Interviewer: The target is an anti-anti-sigma factor from Actinophytocola: MTSTGPEKSSPVTILIDGASGISVTGILDATTLPELNRAVLEFFDRAAGSEIDVLTLDLSTVSACDGAASAAVRHAQSVCADRAMALRVVPSEAVRQVMAPRR

The starting nanobody, numbered sequentially, is: QVQLQESGGGLVQAGGSLRLSCAASGTISNVKAAGWYRQAPGKEREFVAAINMFEDPDYADSVKGRFTISRDNAKNTVYLQMNSLKPEDTAVYYCAVSLFDFEDLDQNPYWGQGTQVTVSS

Designer: Every structure and every effect on binding here is computed, not measured.

Interviewer: What does the first trial, N30W with N52L, do?

Designer: The modelled interaction gets weaker, and no reliable pose emerges. Binder N30, in CDR1, only grazes target Q77, but N52, in CDR2, hydrogen-bonds to the backbone of target M99. Leucine's side chain cannot make that bond, a plausible cost, though the bulky tryptophan may contribute.

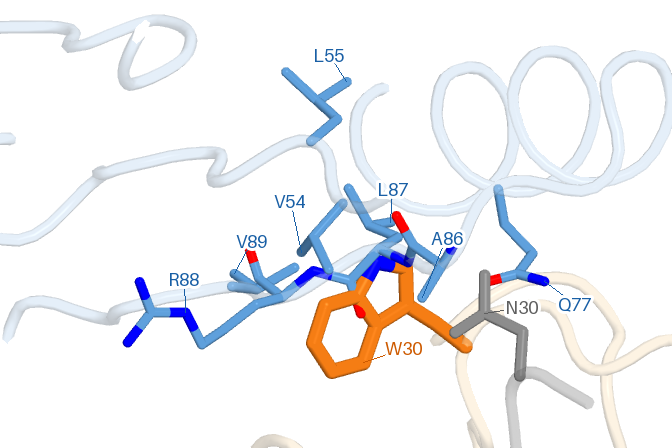
N30W near target Q77 and L87, overlaid on the earlier pose, with the old side chain gray, the new one orange and target residues blue. In every panel, a dashed line is a polar contact in that particular model; a bond that most other predictions lack is treated as absent in the text.

Interviewer: And N30Q with N52F?

Designer: This pair is predicted to impair binding, and the binder's placement is uncertain. Phenylalanine also removes the amide that meets the target's M99 backbone, which suggests that position 52 needs its polar group.

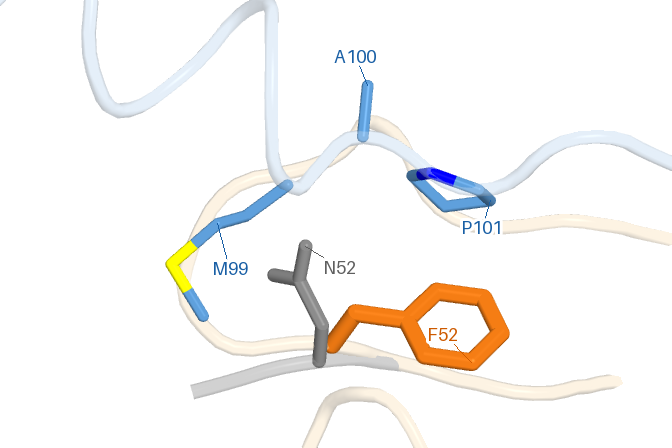
N52F beside target M99, A100 and P101, overlaid on the earlier pose.

Interviewer: What if N30Q comes with D56Y instead?

Designer: It is inferior by the score, with no dependable pose. Binder D56, in CDR2, lies against target R96 and P101 and forms a salt bridge with that arginine. Tyrosine gives up the charge, which may matter, but N30Q is not ruled out.

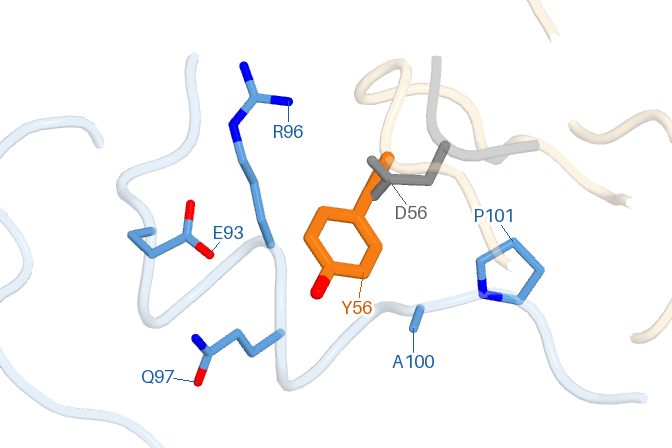
D56Y with target R96 and P101.

Interviewer: How about F54L and D101S?

Designer: They are expected to hurt, and the complex is not confidently placed. Binder F54, in CDR2, rests on the target's hydrophobic V89, P91 and M99, while D101, in CDR3, pairs with target R74. Leucine may cover that patch less fully, and serine cannot form a salt bridge.

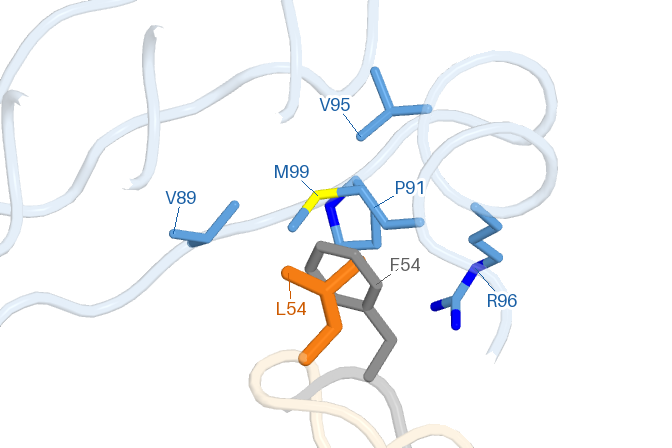
F54L with target V89, P91 and M99.

Interviewer: Next come N30L, D101I and E103T.

Designer: The predicted interaction weakens, without a trustworthy pose. Binder N30 and the CDR3 residue E103 make only glancing contact, the latter with target R74 and R102. Losing D101's salt bridge to target R74 is again a suspect, although the replacements cannot be separated.

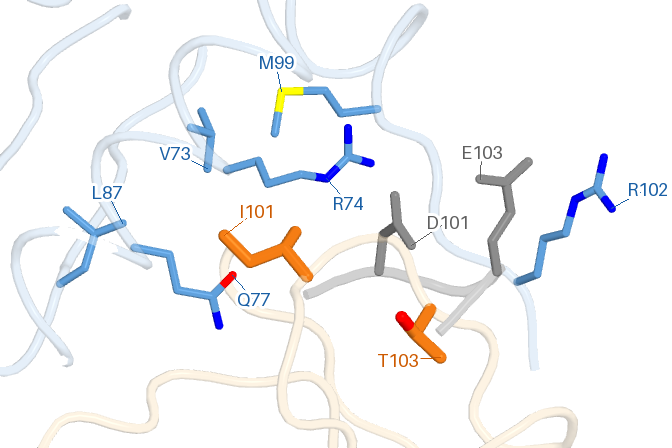
D101I and E103T near target R74 and R102.

Interviewer: What happens with F100I and F102L in CDR3?

Designer: They are predicted to improve binding, and this becomes the baseline. Binder I100 lies against target R74, and L102 against target P101, just as the phenylalanines do. Smaller aliphatic side chains may fit more easily, but the unchanged partners don't explain the gain.

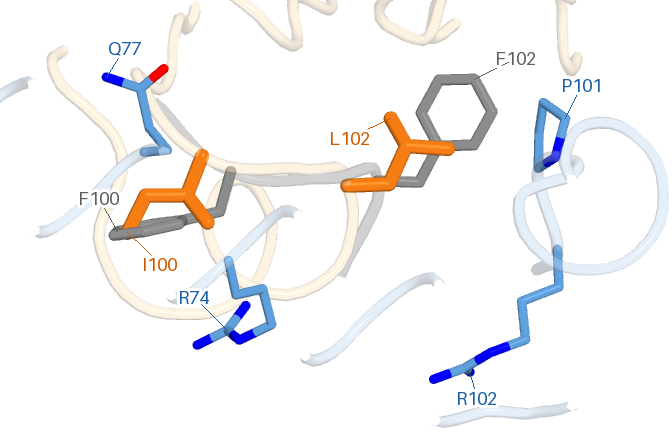
F100I and F102L with target R74 and P101.

Interviewer: From there, what about L99V, E103R and L105F, all in CDR3?

Designer: The modelled interaction gets much weaker, and the pose is unreliable. In the baseline, binder L99 brushes target Q77, E103 brushes target R74, and L105 has no consistent partner. Such light contacts don't account for so large a drop.

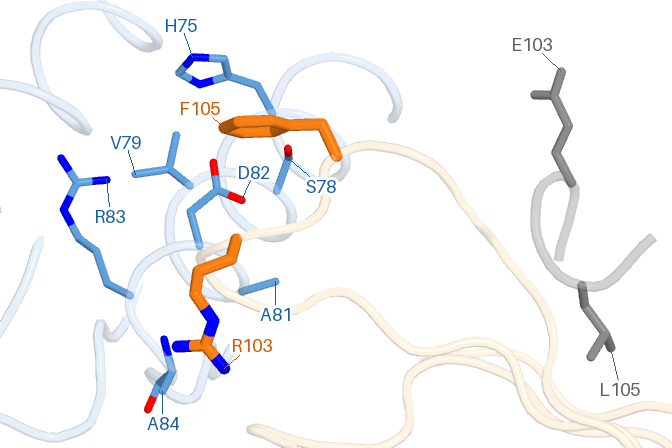
E103R and L105F with target H75, S78 and D82, overlaid on the earlier pose.

Interviewer: And D56E, D58E and Y59F in CDR2?

Designer: These are expected to hurt badly, leaving the placement unresolved. Binder D56 pairs with target R96, D58 sits against target P101 and R103, and Y59 makes a backbone hydrogen bond to target R103. Both acids keep their charge, so their extra length may be a problem, though tyrosine's lost hydroxyl could also matter.

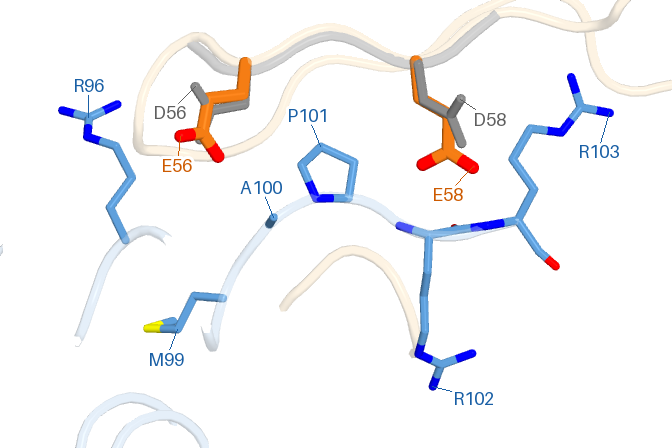
D56E and D58E with target R96, P101 and R103, overlaid on the earlier pose.

Interviewer: Suppose only E103R and L105F are made?

Designer: That is far inferior by the score, again lacking a credible pose, so the earlier drop does not require L99V. Binder E103 hardly meets target R74 and L105 has no stable contact, leaving the cause unclear.

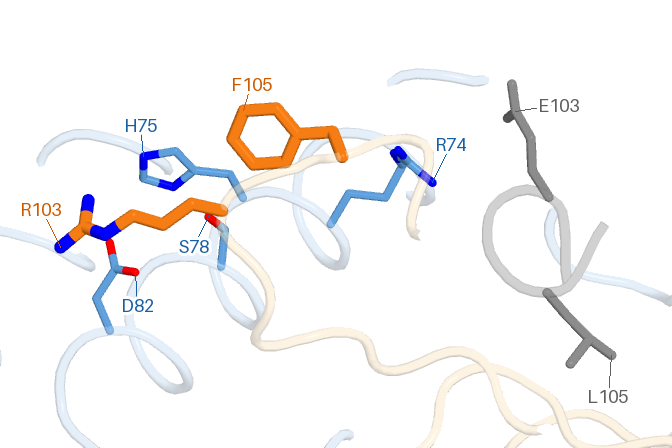
E103R and L105F with target R74, H75, S78 and D82, overlaid on the earlier pose.

Interviewer: What about E103R with A33L in CDR1?

Designer: The modelled interaction gets stronger, and both enter the baseline. The pose shifts. Binder L33 reaches target P101, where alanine has no lasting contact. Binder R103 lies along target V98, M99 and R102, hydrogen-bonds to the backbone of V98 and A100, and bonds backbone to backbone with R102. Arginine is a long donor well suited to backbone carbonyls, which may offset the like charge of target R102.

Elsewhere, binder L102 gains contact with target S70 and M99, and I100 a backbone hydrogen bond to target R74. Binder K32 loses its bond to the target's L87 backbone, while F54 stops packing against target R96 and D56 against target P101. Since E103R also appears in weaker variants, its value seems to depend on its companions.

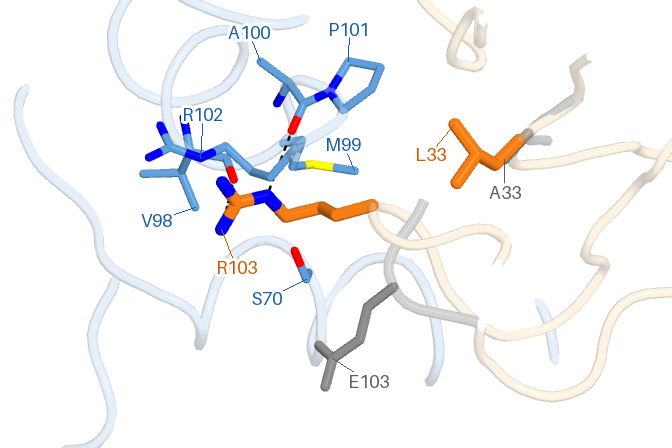
A33L and E103R with target V98 through R102, the old binder overlaid on the new pose.

Interviewer: How do I51Y and I100D fare?

Designer: They are predicted to impair binding severely, with no convincing pose. Binder I51, in CDR2, only skims target P101, and I100 bonds to target R74 through its backbone, so the contacts explain little. Tyrosine might crowd its own loop, or the added charge might unsettle CDR3.

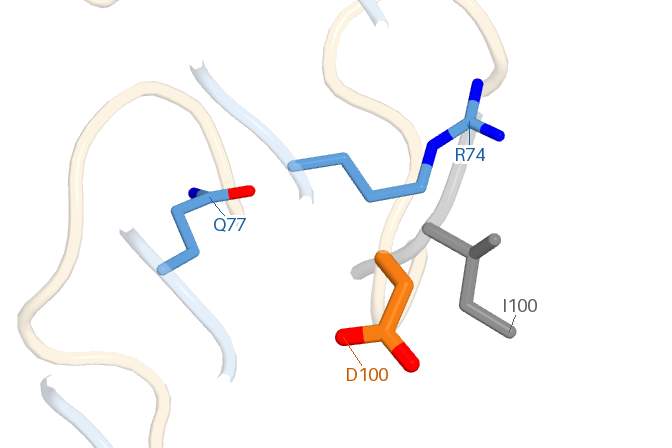
I100D with target R74 and Q77.

Interviewer: And F54Y with D56N?

Designer: The computed interaction gets far weaker, and the pose is in doubt. Binder F54 nestles among target V89, P91, V95 and M99, where a hydroxyl may be unwelcome. Asparagine keeps roughly the shape of D56 but lacks the charge that pairs with target R96. Either could be responsible.

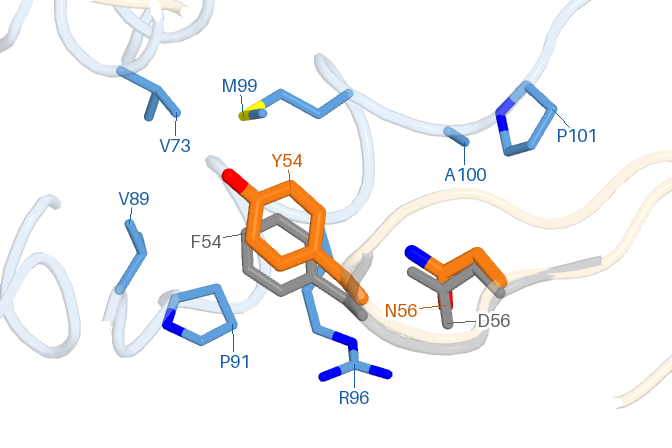
F54Y and D56N with target V89, P91, R96 and M99, overlaid on the earlier pose.

Interviewer: What of N52D, M53G and L102T?

Designer: They are expected to hurt greatly, and no placement is reliable. Aspartate lacks the donor that binder N52 may offer the target's M99 backbone. Glycine removes the side chain that M53, in CDR2, lays on target V73 and V89, and threonine offers less hydrophobic surface than L102 to target S70, V73 and M99.

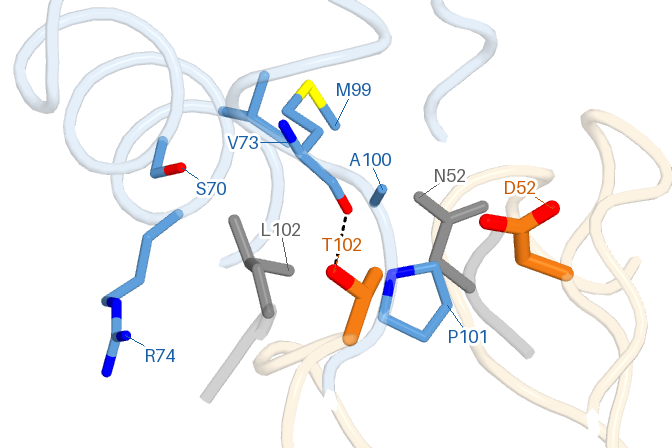
N52D and L102T with target S70, V73, M99 and P101.

Interviewer: Then N52V with D58W?

Designer: The pair is much inferior by the score, with an uncertain pose. Binder D58 now only fringes target P101, R102 and R103, though tryptophan is a big addition there. Valine cannot reproduce N52's hydrogen bond to target M99. Every variant replacing N52 is predicted to be weaker, but each carries other replacements too.

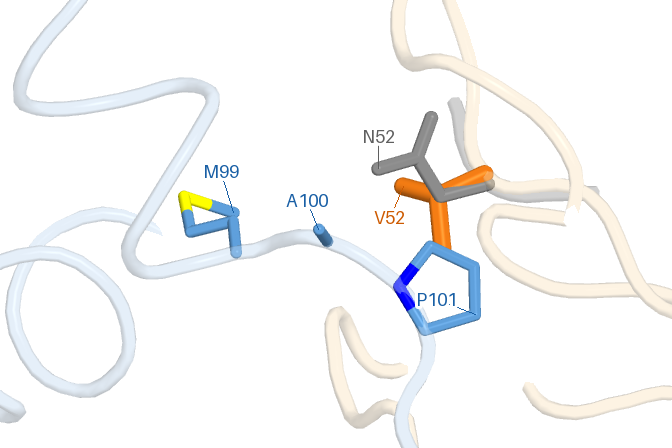
N52V beside target M99, A100 and P101, overlaid on the earlier pose.

Interviewer: What do L99V, I100N and L105F do together?

Designer: They are predicted to improve binding greatly, and all join the baseline. Binder positions 99 and 105 have no regular target contact before or after, and N100 merely grazes target R74, without I100's backbone bond. The gains lie elsewhere: binder V31 meets target V73, and D104 meets target R102. I infer that the loops settle differently. L99V and L105F also occur in an earlier, much weaker variant, so context evidently matters.

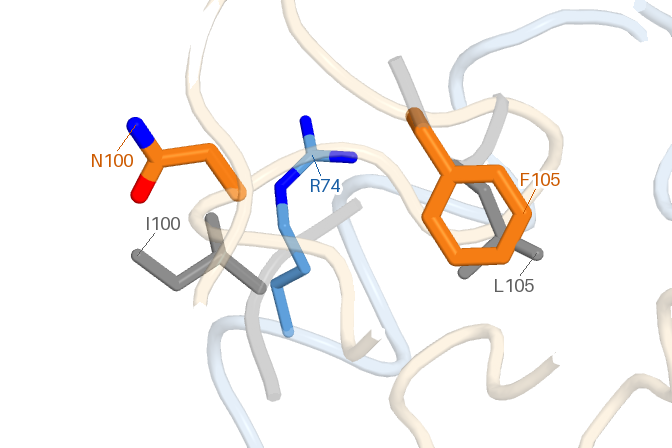
I100N and L105F with target R74.

Interviewer: How about M53I and R103I?

Designer: The modelled interaction gets weaker. Binder M53 lies snugly on target V73 and V89, whereas the shorter, branched isoleucine only brushes target V73, Q77 and M99. Binder I103 touches target M99 and P101 and keeps the backbone bond with R102, but loses the bonds to V98 and A100. Binder K32 gains a hydrogen bond to target Q77, while V31 leaves target V73. Reach seems useful at both replaced positions.

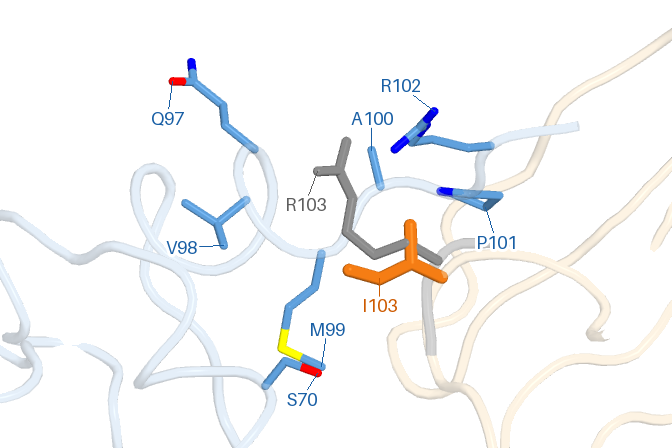
R103I with target V98 through R102.

Interviewer: And N30H with Q107N?

Designer: These are expected to help, and they are kept. Binder N30 has no persistent contact in the baseline, while H30 hydrogen-bonds to the backbone of target L87. Position 107, in CDR3, has no steady partner either way. Histidine's polar ring is the likelier contributor, though no variant isolates it.

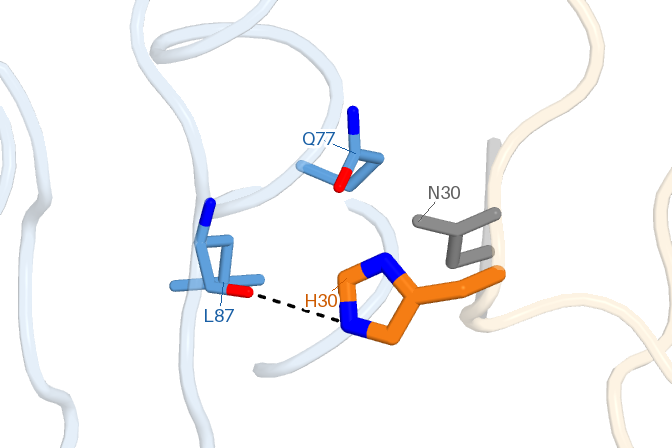
N30H with target Q77 and L87.

Interviewer: Which design is best overall?

Designer: That last one, far superior to the start by the score and with a confidently predicted interface. It carries N30H, A33L, L99V, F100N, F102L, E103R, L105F and Q107N: QVQLQESGGGLVQAGGSLRLSCAASGTISHVKLAGWYRQAPGKEREFVAAINMFEDPDYADSVKGRFTISRDNAKNTVYLQMNSLKPEDTAVYYCAVSVNDLRDFDNNPYWGQGTQVTVSS

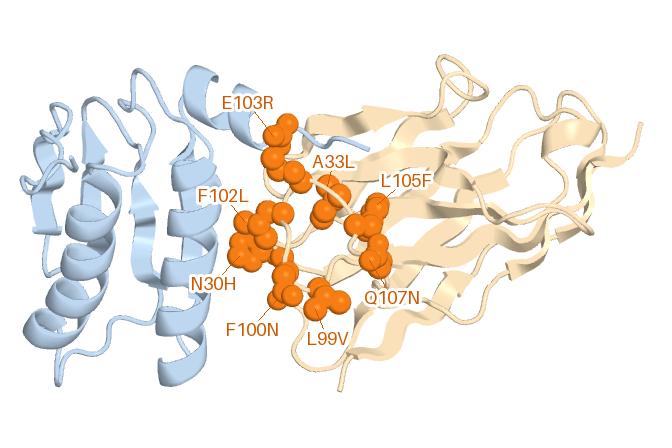
The final complex, with the target pale blue, the binder pale orange and side chains differing from the start as orange spheres.

Interviewer: What does this target want from a binder?

Designer: The predictions favor hydrophobic cover for target V73, V89, P91, V95 and M99, supplied by binder M53, F54 and L102, with L33 against target P101. They favor polar side chains that reach the target's backbone: binder N52 to M99, R103 to V98 and A100, and H30 to L87. Aspartates at binder positions 56, 58 and 104 pair with target R96, R103 and R102, respectively.

They argue against replacing binder N52, shortening M53, shrinking F54 or making it polar, and neutralizing or lengthening D56, although all that evidence comes from combined replacements. Binder positions with little contact, such as 99, 100 and 105, are best judged together with the rest of their loop.